# Mutational analysis of a nanobody against a DUF3887 protein

The target is a DUF3887 domain-containing protein from Lachnospiraceae. Its site combines a helical stretch, neighbouring strands bearing aromatic side chains, and adjoining loops. All structures and binding effects described here are computed rather than measured.

Target sequence: MKKKMIRMMTGMCILAGLLFGCAGSQRLSDNFDEAEVKEAAKNIIVTLNSGEVEALVDEQWNAVMKGAVDSEMLEDQILPIVEELGEFEGFDKEAVTGSKDPDTEQEFAVAVIKAKYEKRKAQFTISFDEDMKVAGFFIK

Starting nanobody (VHH) sequence: EVQLVESGGGLVQPGRSLTLSCAASGFTISSYVMGWYRQAPGKQRELVAAISNVNTYYADSVKGRFTISRDNAKNSIYLQMNSLRPEDTALYYCAAHRLENPPAYWGQGTQVTVSS

Structure prediction before any mutation:
């Protein structure tokens, strides 16, 4: 059973076509540049810290994300969470993995960025599609 | 144990209407972004409409003709398709998106054919 924490499982990643299943992180596809993905993810976080959420939605969200959230929701529900973290102090840890939709074979880059704020660290999980638009976003 | 089951596809004449349904089990749709996609032969699967608790999205090609809706009590979403055109012919898929994990859960699809 998957816990709430994000886990990357090494050496034990088996699906139904194998003997046992596991949570699947994949190596980043050659269609993505790891350094570009890390910088794009950090730029998303910097934009959130600045409160410029309309630019985020208008320029960075893919179609699914636009159907999920708008700038008003980010301003009303997400920005207060970020503000309660206190002043941004920098990035701590950065990792990028790949993900693939088994039905469509669409590939994604998944950035996991730990950011240090005055009151605590926050972990951002930001996913990008092959057009480098945000396909997923999570903060904890 | 996540399952999405589409229904309501069929053969219809141009200009007519059709309603697709997607029943979800193994999860509660209210915490997901639900979507309808379609895939015509030889084309990539494309998003047609999406719905969350706070917003809806429509592809330009269907705006004003298609309406996505959901019924949380029945754990289902619907696609009302009006003024159907031959270009709407495709296999229509229901999808559930978790924003922290970009691969969607998919149904098996229901065929819509718009032809004279």
């Amino acid at each position: 059973m998957k816990k709430k924490m994000i886990r990357m499982m090494t050496g034990m990643c088996i699906l139904a076509g194998l003997l046992f299943g596991c949570a699947g992180s994949q190596r980043l596809s050659d269609n993505f540049d790891e350094a570009e993905v890390k910088e794009a993810a950090k730029n998303i976080i910097v934009t959130l810290n600045s409160g410029e959420v309309e630019a985020l939605v208008d320029e960075q969200w893919n179609a699914v994300m636009k159907g999920a959230v708008d700038s008003e929701m980010l301003e009303d529900q997400i920005l207060p969470i970020v503000e309660e973290l206190g002043e941004f102090e920098g990035f701590d840890k950065e990792a990028v993995t790949g993900s693939k939709d088994p039905d469509t074979e669409q590939e994604f880059a998944v950035a996991v960025i730990k950011a240090k704020y005055e009151k605590r660290k926050a972990q951002f999980t930001i996913s990008f599609d092959e057009d480098m638009k945000v396909a997923g976003f999570f903060i904890k | 144990e996540v399952q999405l089951v589409e229904s309501g596809g069929g053969l219809v004449q141009p200009g007519r209407s059709l309603t697709l349904s997607c029943a979800a089990s193994g999860f509660t749709i209210s915490s997901y972004v639900m979507g309808w996609y379609r895939q015509a032969p030889g084309k990539q699967r494309e998003l047609v409409a999406a719905i969350s608790n706070v917003n809806t999205y429509y592809a330009d090609s269907v705006k004003g003709r298609f309406t996505i809706s959901r019924d949380n009590a029945k754990n289902s979403i619907y696609l009302q398709m009006n003024s159907l055109r031959p270009e709407d012919t495709a296999l229509y898929y229901c999808a559930a998106h978790r924003l922290e994990n970009p691969p969607a859960y998919w149904g098996q699809g229901t065929q819509v054919t718009v032809s004279s």

Numbering is sequential along each chain. In the starting model, the binder's CDR2 loop lies against the target's helical stretch, Ala63 to Ala68, while CDR3 reaches the strands around target Asp101, Phe108 and Phe137. Each round modifies the best design so far, called the working design, and is compared with it.

## 1. S52I+L99D

Combining S52I in CDR2 with L99D in CDR3 gives a large predicted loss. Binder Ser52 originally hydrogen bonds to the backbone of target Gly67 and Ala68, while binder Leu99 rests against Ala68 and forms a backbone hydrogen bond with target Phe137. The variant cannot be placed reliably. Isoleucine lacks the hydroxyl and aspartate brings charge to a nonpolar contact, so either could be responsible. Neither is kept.

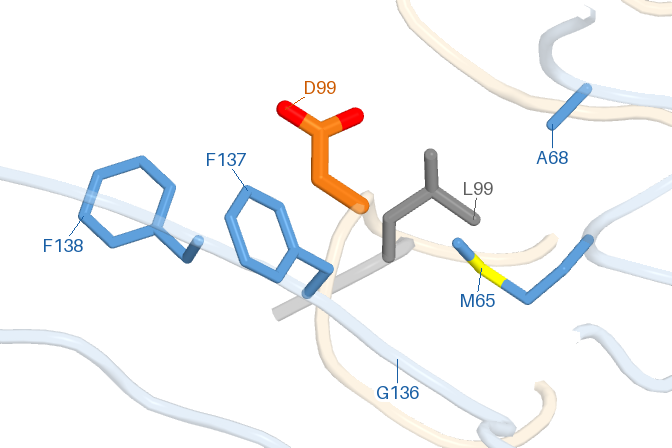
L99D, with the variant laid onto the earlier pose, shows the old side chain in gray, the new in orange, and target residues including Met65, Ala68 and Phe137 in blue. Here and below, any dashes link polar atoms that lie close in one sampled model; the discussion ignores those that don't recur across predictions.

## 2. H97I

With H97I in CDR3, computed binding goes down sharply. Binder His97 sits against target Val64, whereas the variant has no dependable binding pose. Isoleucine might seem a natural partner for valine, but its branched shape probably cannot replace the flat, polar ring. His97 stays.

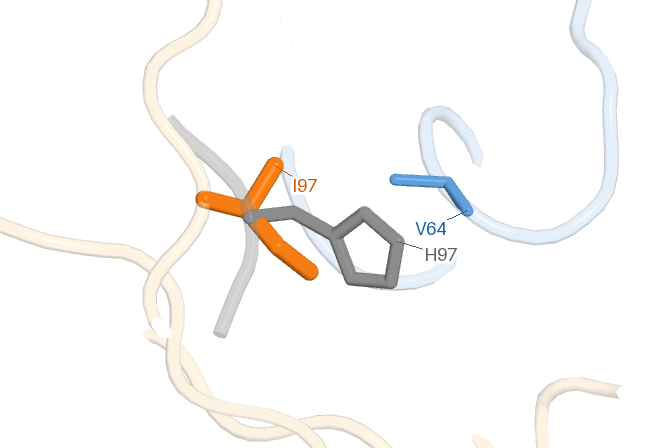
H97I is shown beside target Val64.

## 3. A104P

The CDR3 mutation A104P yields a predicted gain. Binder Ala104 makes a backbone hydrogen bond to target Asp101; proline, which has no amide hydrogen, only grazes that residue. Binder Trp106 also loses its packing against Asp101, while binder Pro102 gains contact with target Val110. Proline may restrain the loop in a useful shape that outweighs the lost bond. A104P enters the working design.

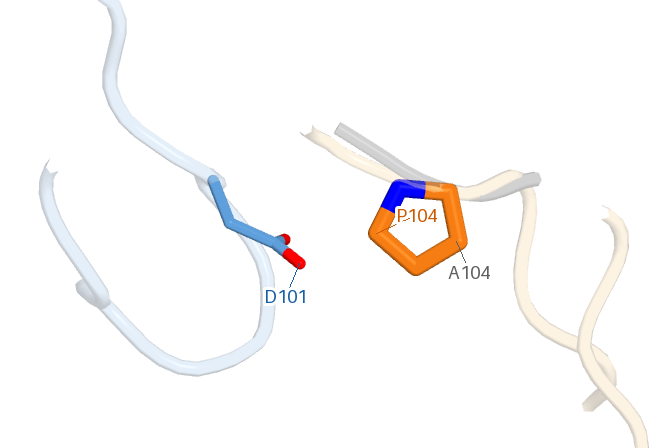
A104P is shown with target Asp101.

## 4. Y57R+R98K

A large predicted loss follows Y57R in CDR2 together with R98K in CDR3. Binder Tyr57 lies against target Ala63, whereas arginine hydrogen bonds to the backbone of target Lys66 and contacts Asp70. Neither side chain at binder position 98 engages the target steadily.

The pose shifts. New contacts form, including a hydrogen bond from binder Asn55 to target Glu72, but framework Leu47 leaves target Ala63 and Val64, and framework Arg45 leaves target Thr104. The lost packing may outweigh the additions, and the pair is dropped.

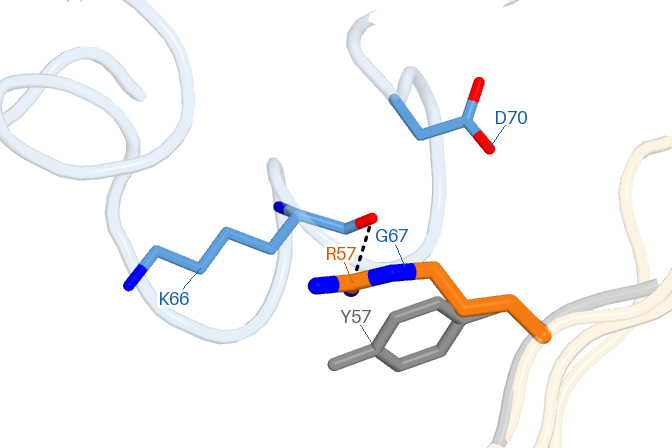
Y57R is shown near target Lys66, Gly67 and Asp70, with the old binder laid onto the new pose.

## 5. Y57G+E100K

Pairing Y57G in CDR2 with E100K in CDR3 sends computed binding far down. Beforehand, binder Tyr57 contacts target Ala63 and binder Glu100 contacts target Phe138; afterwards, no reliable pose emerges. Removing the aromatic ring or reversing the charge could each unsettle the interface, and this round cannot separate them. The working design is unchanged.

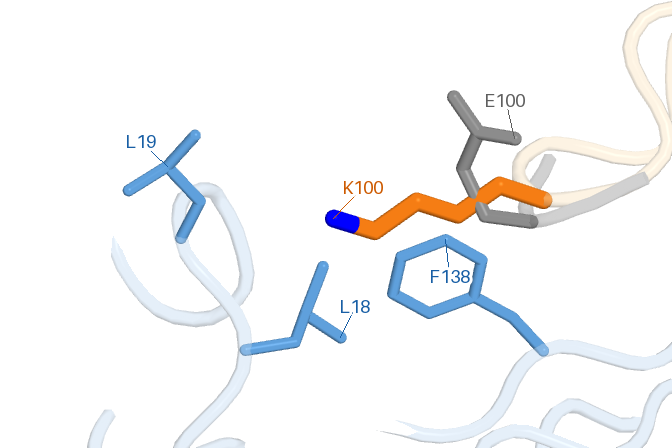
E100K is shown with target Leu18, Leu19 and Phe138.

## 6. I51L+P104R

I51L in CDR2 and P104R in CDR3 together produce a large predicted loss. Binder Ile51 and Pro104 only brush target Gly67 and Asp101, respectively, yet the variant's placement becomes uncertain. Such light contacts do not explain the result, although either residue may support its loop's shape. Both mutations are discarded.

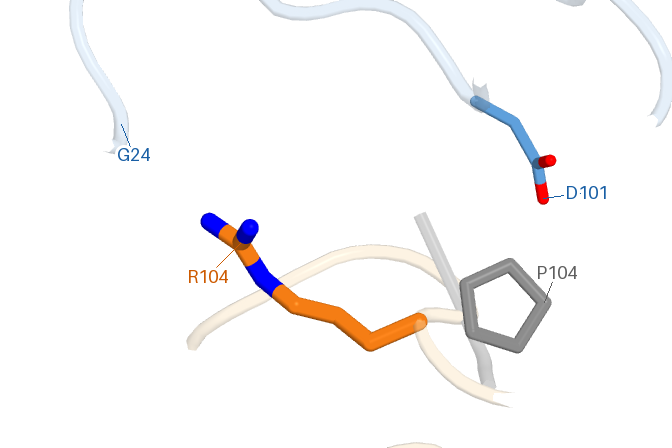
P104R is shown with target Gly24 and Asp101.

## 7. V54Y+N55Y

Computed binding goes down with the CDR2 pair V54Y+N55Y. Binder Val54 touches target Met73, but tyrosine there finds no steady partner. At binder position 55, a hydrogen bond to the target's Lys66 backbone gives way to packing against Gly67 and Asp70. Binder Leu99 gains target Val69, while binder Leu47 loses target Ala63 and Val64. The bulky rings may change how the nanobody sits on the helix, and they are not carried forward.

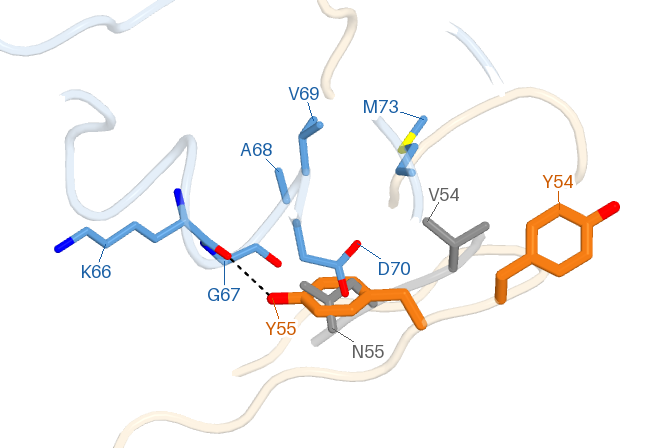
V54Y+N55Y is shown with target Lys66 through Asp70 and Met73.

## 8. N55T+P103T

Introducing N55T in CDR2 and P103T in CDR3 brings a predicted gain. Binder Thr55 gives up asparagine's hydrogen bond to target Lys66 and settles against target Gly67 and Asp70. Binder Thr103 retains proline's contacts with target Asp101 and Phe108, and binder Ser52 adds a backbone-to-backbone hydrogen bond with Gly67.

Threonine at 55 reaches the same partners as tyrosine in round 7, and its smaller size may let CDR2 seat more closely. Neither mutation can be credited alone, and both join the working design.

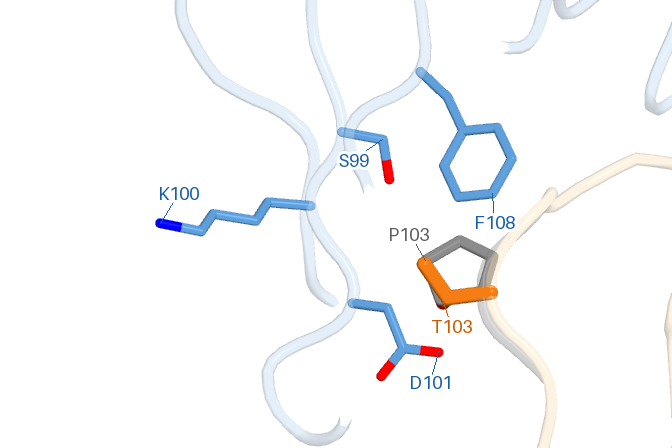
P103T is shown with target Ser99, Lys100, Asp101 and Phe108.

## 9. A50H

A50H in CDR2 results in a large predicted loss. Binder Ala50 scarcely reaches target Gly67, while histidine contacts target Val64. However, binder Leu47 loses Ala63 and Val64 on the target, and binder Ser52 loses its backbone-to-backbone bond with Gly67. The larger ring appears to crowd out its neighbours' interactions, so alanine remains.

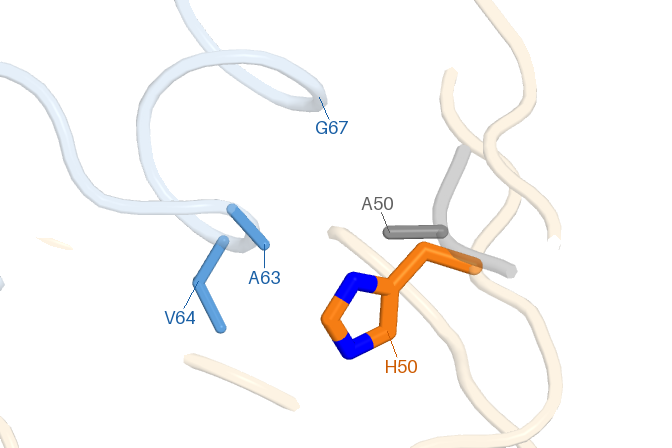
A50H is shown beside target Ala63, Val64 and Gly67.

## 10. Y57R+Y105D

When Y57R in CDR2 accompanies Y105D in CDR3, computed binding goes down steeply. Binder Tyr57 contacts target Ala63 and Lys66; arginine instead lies along Lys66 and Gly67, hydrogen bonding to the Lys66 backbone. Binder position 105 has no stable target contact before or after.

Although binder Leu99 gains target Val69, the binder loses contacts from Leu47 to target Val64 and from Thr55 to target Asp70, along with Ser52's backbone-to-backbone bond. The resemblance to round 4 suggests that Arg57 disturbs packing on the helix, but Y105D may contribute. Neither is retained.

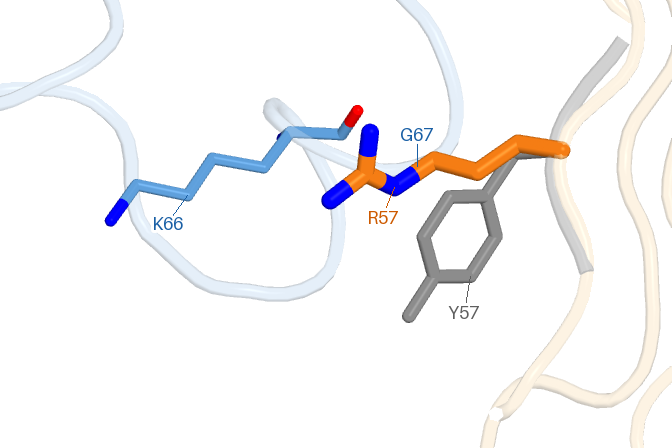
Y57R is shown near target Lys66 and Gly67, with the old binder laid onto the new pose.

## 11. P102Y

The CDR3 mutation P102Y causes a large predicted loss. Tyrosine keeps proline's contacts with target Phe108, Val110 and Ser127, and adds packing and a hydrogen bond with target Ser99. Binder Leu99 also gains target Val69. These additions do not account for the outcome; proline's backbone restraint may matter more. Pro102 stays.

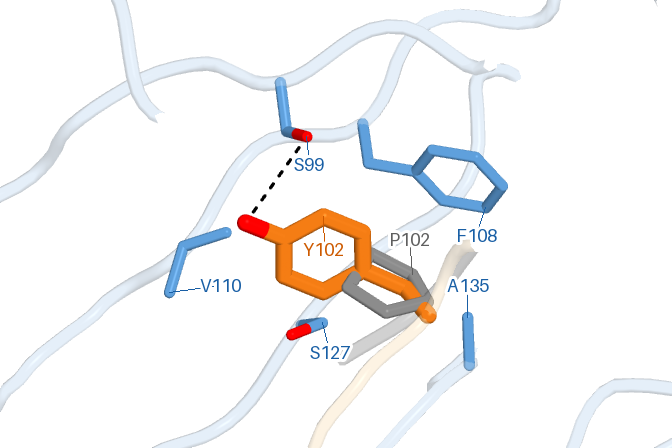
P102Y is shown among target Ser99, Phe108, Val110, Ser127 and Ala135.

## 12. P104L

With P104L in CDR3, computed binding goes down markedly. Where proline only skims target Asp101, leucine restores the backbone hydrogen bond seen with alanine, and binder His97 gains one to the backbone of target Ala135. Both alanine and leucine bond to Asp101 yet fare worse than proline, which points to loop shape as the likelier influence. Pro104 is retained.

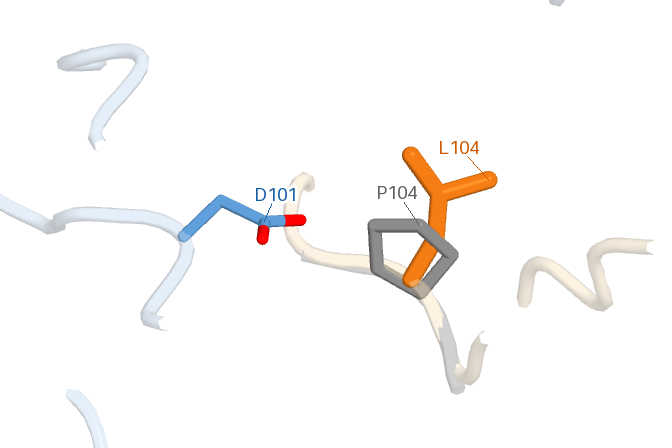
P104L is shown beside target Asp101.

## 13. R98K

On its own, R98K in CDR3 gives a predicted gain. Neither arginine nor lysine touches the target consistently, so the contacts offer no explanation. The result suggests that Y57R drives the loss in round 4, although the surrounding sequence differs. R98K joins the working design.

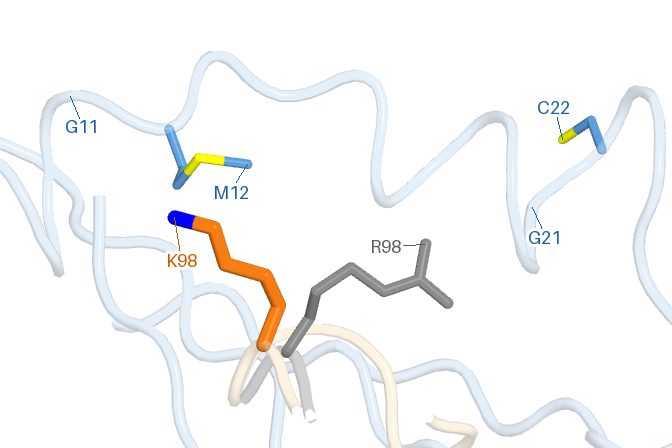
R98K is shown with target Gly11, Met12, Gly21 and Cys22.

## 14. S52D

S52D in CDR2 leads to a large predicted loss. Binder Ser52 nestles against target Ala68 and hydrogen bonds to the backbone there and at Gly67, whereas the variant has no trustworthy pose. Aspartate is larger, charged and normally unable to donate a side-chain hydrogen bond. Together with round 1, this suggests a need for a small hydroxyl-bearing residue, and serine stays.

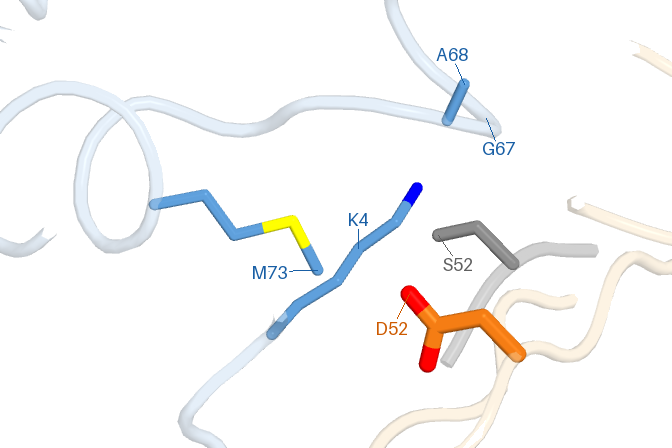
S52D is shown with target Lys4, Gly67, Ala68 and Met73.

## 15. T103G

Computed binding goes down substantially with T103G in CDR3. Binder Thr103 rests against target Asp101 and Phe108, while glycine holds no lasting contact. Proline and threonine both supply this packing, so the missing side chain, perhaps with added flexibility, is a plausible cause. Thr103 is kept.

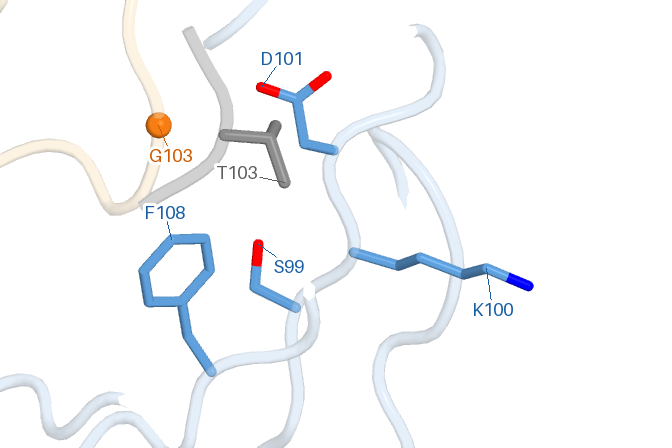
T103G is shown with target Ser99, Lys100, Asp101 and Phe108.

## Final design

The best design overall carries N55T+R98K+P103T+A104P. It shows a large predicted gain over the start, and its interface is modelled with confidence.

Final sequence: EVQLVESGGGLVQPGRSLTLSCAASGFTISSYVMGWYRQAPGKQRELVAAISNVTTYYADSVKGRFTISRDNAKNSIYLQMNSLRPEDTALYYCAAHKLENPTPYWGQGTQVTVSS

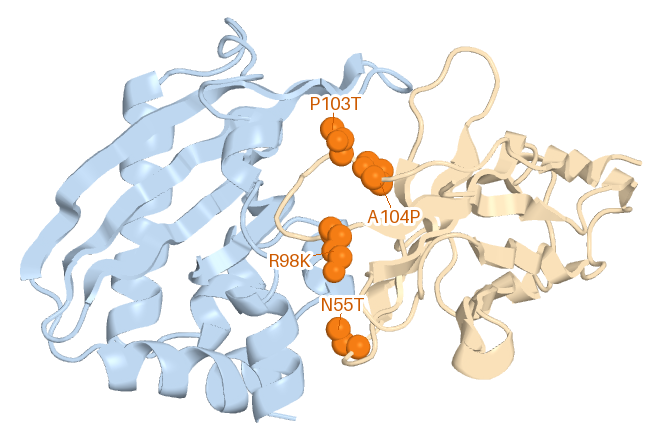
The final complex is shown with the target in pale blue, the binder in pale orange and side chains that differ from the start as orange spheres.

## What the target wants from a binder

Along the target's helix, the predictions favor compact CDR2 residues: Ser52 for hydrogen bonds to the backbone of target Gly67 and Ala68, a small Ala50, Val54 against target Met73, and Thr55 against target Gly67 and Asp70. The binder's aromatic Tyr57, nonpolar Leu47 and flat His97 together cover target Ala63 and Val64.

Across the strands, they favor nonpolar Leu99 in the binder, its backbone paired with target Phe137, and binder Glu100 against target Phe138. The binder's Pro102, Thr103 and Pro104 form a probably restrained segment over target Asp101, Phe108, Val110 and Ser127, while framework Trp106 and Arg45 meet the adjoining target loop. Lysine is preferred to arginine at binder position 98, for reasons the contacts do not reveal. The preferences at binder positions 54, 55, 57, 99 and 100 rest on paired mutations and are less certain.

The predictions argue against added bulk at binder positions 50 and 52, arginine at 57, isoleucine at 97, glycine at 103, and replacing proline at 102 or 104. They favor preserving helix packing and loop shape over adding hydrogen bonds or contacts at their expense.